Student: What is the target, and what does the starting design look like?

Tutor: The target is ribosome maturation factor RimP from Mycoplasma nasistruthionis, paired with a 67-residue minibinder. All structures and outcomes here are computed, so each verdict reflects a predicted interface and no measured affinity.

Student: The target sequence is: MDYKSYLEQDFNNILSVNLVQDKDFGQIISVVLDETDLNKIEAQASLIIAKLDLIPNLLEQYGVEVISKGQDLNLDLNNLSENLNQKISIKLSTPFNVGNEFQSEFDATLLEDKGQEILVQWNQKGRIRKLTFDKSNIIEIKKYTGL

The starting binder is: MIFYFAKRFPPELFERVLERLARLSGVEYEVRERVITFLLKDPEPGEGKPRERARRFLRRLRDALRR

Co-folded model of the target and the binder:
Amino acid sequence: MDYKSYLEQDFNNILSVNLVQDKDFGQIISVVLDETDLNKIEAQASLIIAKLDLIPNLLEQYGVEVISKGQDLNLDLNNLSENLNQKISIKLSTPFNVGNEFQSEFDATLLEDKGQEILVQWNQKGRIRKLTFDKSNIIEIKKYTGL
Amino acid sequence: MIFYFAKRFPPELFERVLERLARLSGVEYEVRERVITFLLKDPEPGEGKPRERARRFLRRLRDALRR
């Protein structure tokens, strides 16, 4: 059964629906929502689970997960203390150059907030580098999602 | 990020799962017709991709429920 098409009968913000295998819970129907309003996310997750439960024995055979990006992916450059030692996504207005390769969007681990600058650890294909960026050159900073 | 996970538990396990859930802290859940829906508003940060963090949470939940 195409669960994405089934859910799209009633929902217009489904980004993806995939079957995944979990070592502990077996097969899981994984649903990703494109929604930022926390109240709508909560309501839609409940409705998605209820709509899938209309299929006989589905929730007995499969787990169902609903993942939403939420609005808190964006980080506040003036309040980074909770993201220390966590992986983040950075977009620069002026690219930095490493080995004659220009990078304007990349992921790194936040090591320190120095006030006007941040110190990050960047893994360039296995090569670990510690880089400092001026906050004035940062146009986006987000939680890393791997998506 | 908000994460929901739902599964229907067999009747022979359901009451035991509820007993174990009453002992867990920091986990919100709802119950309907033996479907238990777990809510995690911000799955454990700092390790791997969001789906991998959600999977790690599910493993910890399973292990806690077996104790």

How do they fit together?

Tutor: The binder's first strand pairs with the target's strand around Val64 and Val66 through backbone hydrogen bonds. Binder Tyr4 and Ala6 face a target helix, while Phe5 meets target Phe25 and Ile28. The binder's second helix also covers Phe25 and offers arginines to nearby acidic residues.

Student: What happens with isoleucine in place of the binder's Arg8 and glutamine in place of Arg51?

Tutor: The pair ranks far lower, and no reliable pose emerges. Arg8 formed a salt bridge with target Asp53 and lay against Leu59 and Glu60, while Arg51 touched target Ile67. Losing that bridge could matter, but the two swaps cannot be separated.

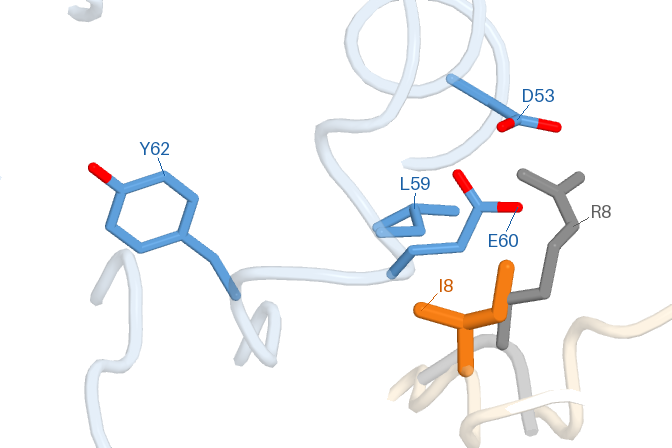
Isoleucine in place of Arg8, overlaid on the earlier pose near Asp53, Leu59 and Glu60, with the old side chain gray, the new orange and target residues blue. Only one of the repeated predictions is pictured each time, with dashes for its possible hydrogen bonds; a bond that most other predictions lack is treated as absent in the text.

Student: And leucine in place of Gly46, with glutamate in place of Arg62?

Tutor: Predicted binding is weaker, with the pose uncertain. Gly46, in a loop, had no stable contact, whereas Arg62 touched target Phe25 and paired with Asp24. Glutamate might repel that aspartate, or leucine might strain the loop.

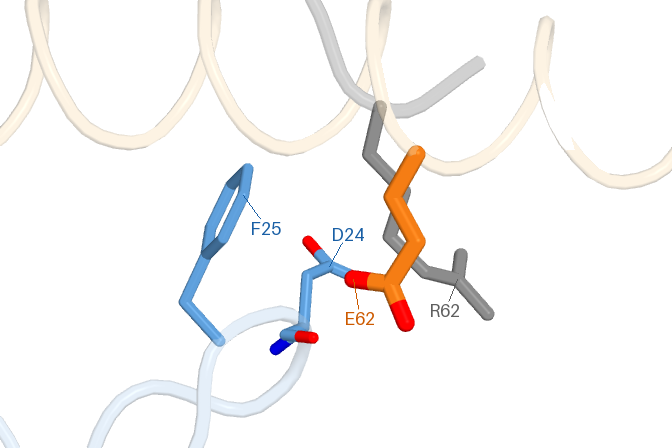
Glutamate in place of Arg62, overlaid on the earlier pose beside target Asp24 and Phe25.

Student: What about serine in place of Met1?

Tutor: It ranks higher and joins the working design. Methionine rested on target Ile67, and serine makes no lasting contact. Binder Arg51 gains contacts with target Ser16 and Asn18 while two strand contacts lapse, so the cause is unclear.

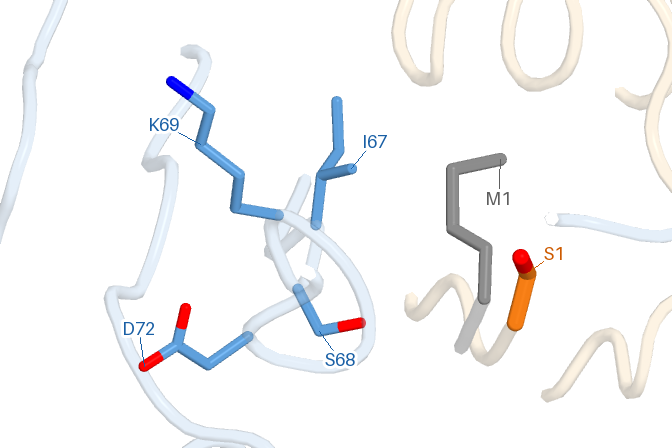
Serine in place of Met1, near target Ile67, Ser68 and Lys69.

Student: How does valine in place of Tyr4 fare?

Tutor: This is expected to enhance affinity, so it carries forward. Valine keeps the contact with target Ala45 and the backbone bond to Val66, but gives up Glu42. Binder Leu39 now reaches Glu42, and Ile2 regains target Ile41. Perhaps a slimmer side chain lets the strand settle against the target helix.

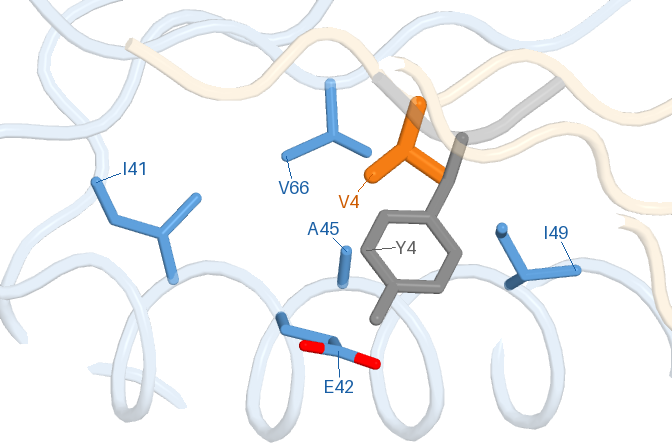
Valine in place of Tyr4, beside target Glu42, Ala45 and Val66.

Student: Suppose we put aspartate in place of Pro43?

Tutor: That is expected to hurt. The loop proline only grazed target Leu147, and aspartate finds no steady partner. The contacts explain little, though proline may stiffen the loop.

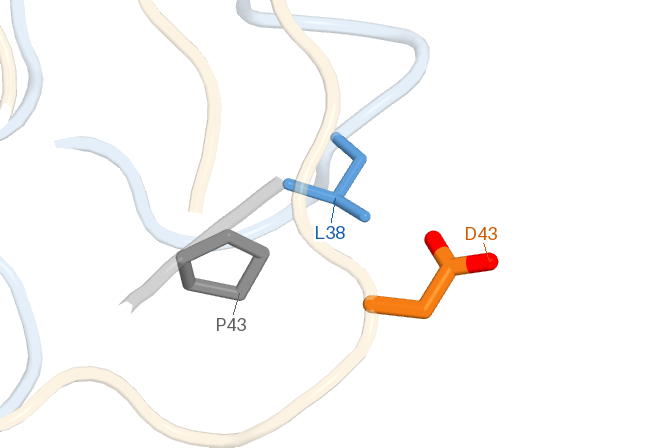
Aspartate in place of Pro43 near target Leu38, with the old binder overlaid on the new pose.

Student: What does alanine in place of Lys7 do?

Tutor: Predicted binding is much weaker, and the binder has no dependable placement. Lysine lay against target Gly63, a modest contact for so large an effect. Its length or charge may suit this acidic target.

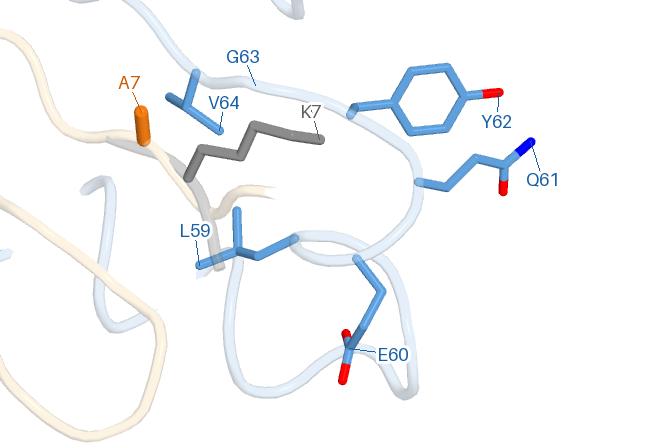
Alanine in place of Lys7, overlaid on the earlier pose near target Glu60 and Gly63.

Student: And isoleucine in place of Phe5?

Tutor: It is expected to be a much weaker binder. Phenylalanine touched target Phe25, Ile28, Gly63 and Val64, while isoleucine touches only Glu65. Glycine has no side chain, so it probably leaves a hollow that a flat ring fills and a shorter, branched residue cannot.

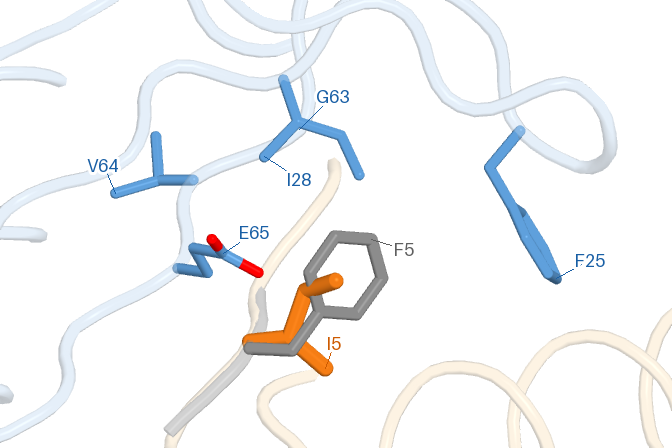
Isoleucine in place of Phe5, with target Phe25, Ile28, Gly63 and Glu65.

Student: How about phenylalanine in place of Arg51?

Tutor: The design ranks far lower. Arginine, on the second helix, brushed target Asn18, Val20, Ser30 and Ile67. The ring rests on Ile67, but binder Phe5 loses target Val64 and Leu61 loses Phe25. A rigid ring may shift the helix on this partly polar surface.

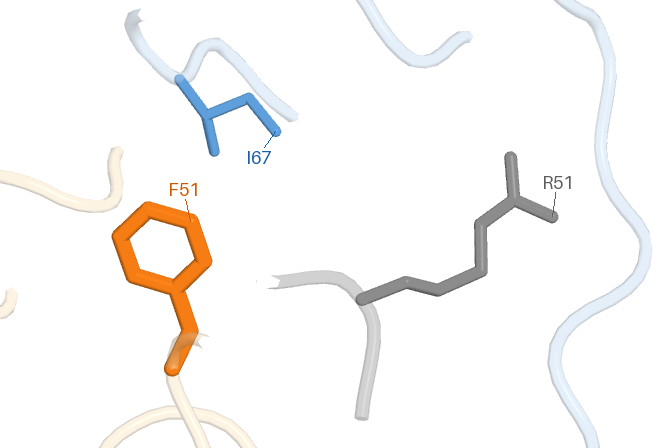
Phenylalanine in place of Arg51 by target Ile67, with the old binder overlaid on the new pose.

Student: What comes of methionine in place of Val4, with alanine in place of Arg55?

Tutor: Predicted binding is stronger, and both enter the working design. Methionine extends from target Ala45 to Glu42 and Ile49. Alanine gives up salt bridges to target Asp22 and Glu65, yet helix residues Pro50, Arg51 and Arg53 gain contacts with target Val32, Val20 and Ile67, respectively. This round alone cannot apportion the credit.

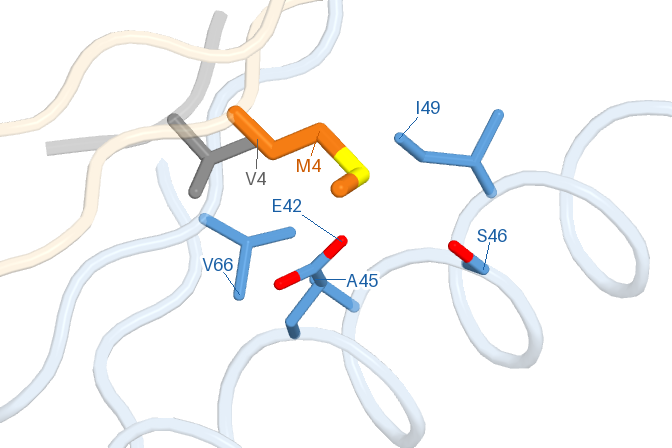
Methionine in place of Val4, beside target Glu42, Ala45 and Ile49.

Student: And phenylalanine in place of Ala54, with glutamine in place of Arg66?

Tutor: Together they are expected to reduce affinity sharply. Ala54 skimmed target Glu65 and Ile67, and Arg66 paired with Asp24. Neither replacement holds a contact, and binder Pro50 leaves target Val32. Crowding under the helix, the lost charge, or both could be responsible.

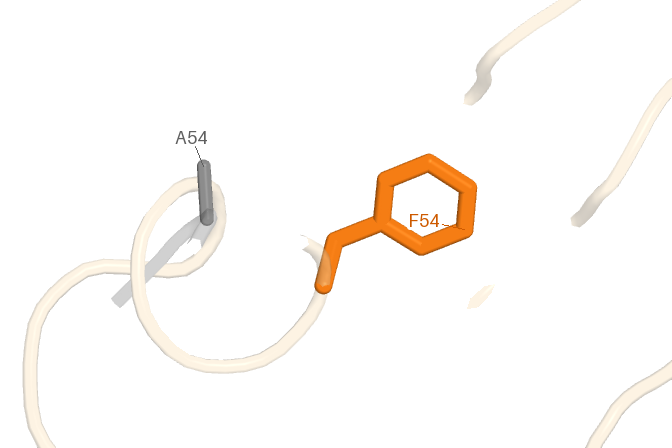
Phenylalanine in place of Ala54, with the old binder overlaid on the new pose and no target residue close enough to draw.

Student: What about histidine in place of Lys7?

Tutor: It ranks far lower. Histidine keeps target Gly63, touches Glu60 and hydrogen-bonds to the backbone of Leu59 and Tyr62. However, binder Arg53 loses target Ile67 and Lys69, and Glu47 loses its salt bridge to target Lys142. Histidine, like alanine, is shorter than lysine and mostly uncharged, which may explain both results.

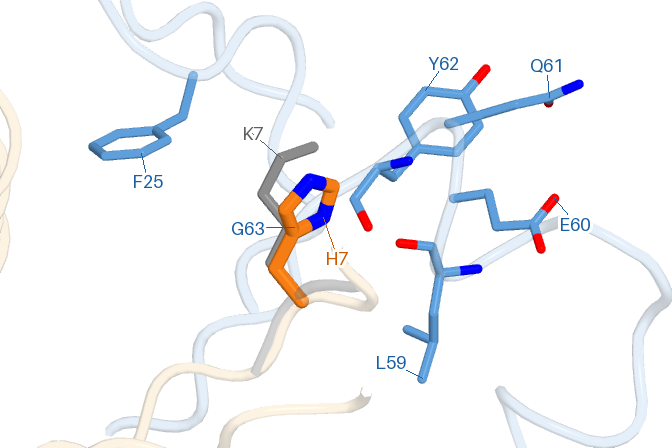
Histidine in place of Lys7, near target Leu59, Glu60, Tyr62 and Gly63.

Student: How does tryptophan in place of Ala6 do?

Tutor: Predicted binding is far weaker, without a trustworthy pose. Alanine tucked against target Ile49 while its backbone bonded to Val64. There is probably too little room for tryptophan unless the strands separate.

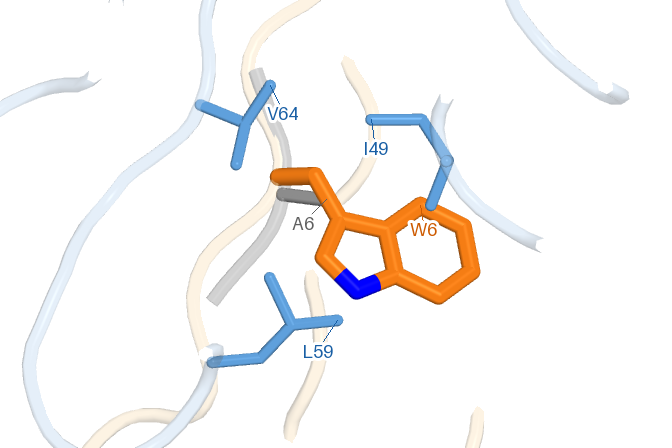
Tryptophan in place of Ala6, with target Ile49, Leu59 and Val64.

Student: And arginine in place of Leu58?

Tutor: It ranks about the same, so leucine stays. Leucine touched target Asp22, Phe25 and Ile28. Arginine drops Ile28 but forms salt bridges with Asp22 and Glu65, while binder Arg51 loses Val20 and its own bridge to Glu65. The gains and losses seem to cancel.

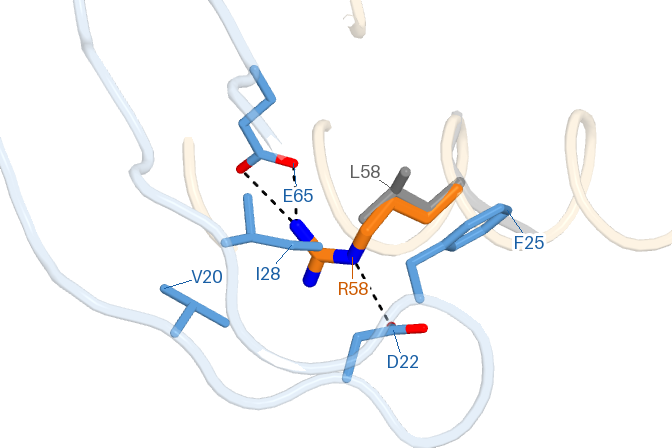
Arginine in place of Leu58, among target Asp22, Phe25, Ile28 and Glu65.

Student: What happens with leucine in place of Pro50?

Tutor: This is expected to hurt considerably. Proline sat against target Val32 and Lys69, and leucine holds neither. Binder Glu47, Arg51 and Arg53 also lose contacts, suggesting that proline shapes the start of the helix for docking.

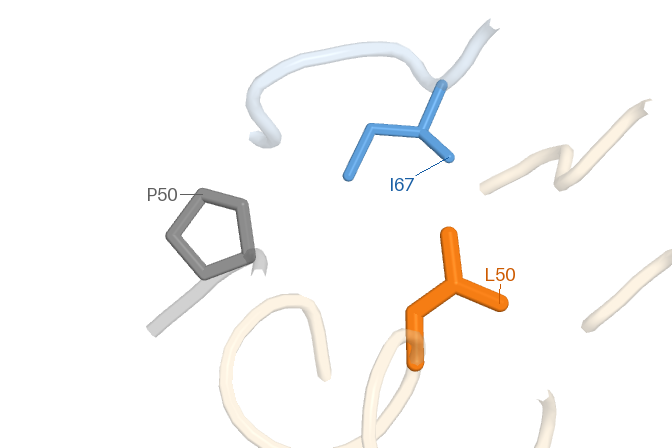
Leucine in place of Pro50 near target Ile67, with the old binder overlaid on the new pose.

Student: What about valine in place of Met4?

Tutor: Predicted binding is essentially unchanged, and methionine remains. Valine keeps target Ala45 and Val66 but loses Glu42 and Ile49, while binder Ile2 picks up Glu42. Methionine's extra reach therefore seems dispensable, which points to Ala55 as the likelier source of their joint gain.

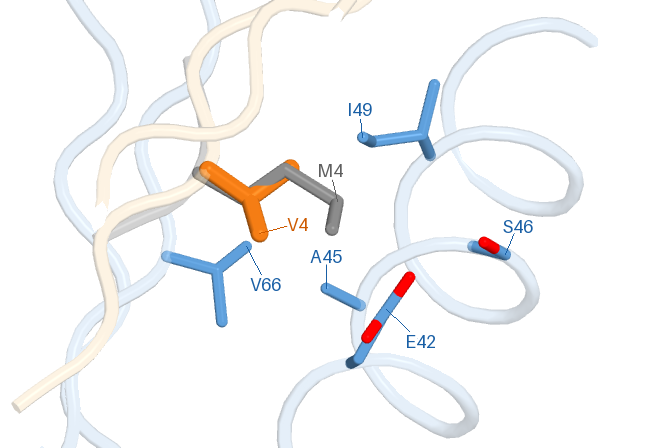
Valine in place of Met4, beside target Ala45, Ile49 and Val66.

Student: And alanine in place of both Lys7 and Asp42?

Tutor: The pair ranks far lower, with no convincing pose. Lys7 lay on target Gly63, while the binder's Asp42 had no regular partner. Alanine at position 7 alone gave a similar drop earlier, so this says little about Asp42.

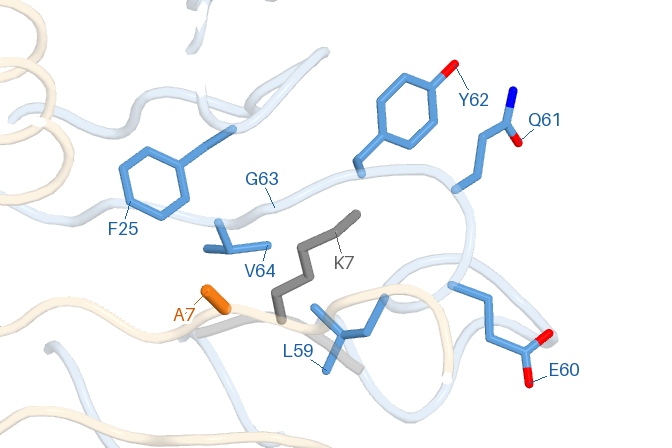
Alanine in place of Lys7, overlaid on the earlier pose near target Glu60, Tyr62 and Gly63.

Student: Which design comes out best overall?

Tutor: The one with serine in place of Met1, methionine in place of Tyr4 and alanine in place of Arg55. It ranks far higher than the start, and its interface is predicted with confidence.

Its sequence is: SIFMFAKRFPPELFERVLERLARLSGVEYEVRERVITFLLKDPEPGEGKPRERAARFLRRLRDALRR

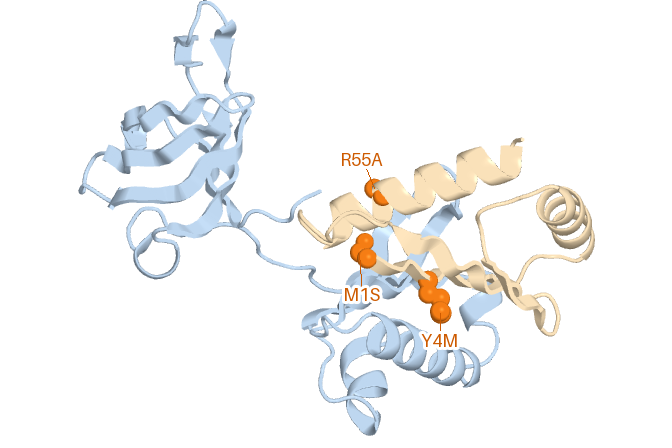
The final complex, with the target pale blue, the binder pale orange and the side chains that differ from the start as orange spheres.

Student: So what does this target want from a binder?

Tutor: The predictions favor a strand paired with target Val64 and Val66. Along it, they prefer serine to methionine at binder position 1, valine or methionine at 4, an aromatic ring at 5 for target Phe25 and Ile28, a small residue at 6 and lysine at 7. They also favor proline at 43 and 50, arginine over phenylalanine at 51 and probably alanine at 55, with leucine or arginine at 58.

Arginines at 8, 62 and 66 meet target Asp53 or Asp24 and look worth keeping, although each was changed only alongside another swap. Avoid bulk at 6 and possibly 54, losing the ring at 5, and shortening or neutralizing Lys7. Extra contacts at one position do not guarantee stronger predicted binding, because the strand and helix apparently need to sit well together.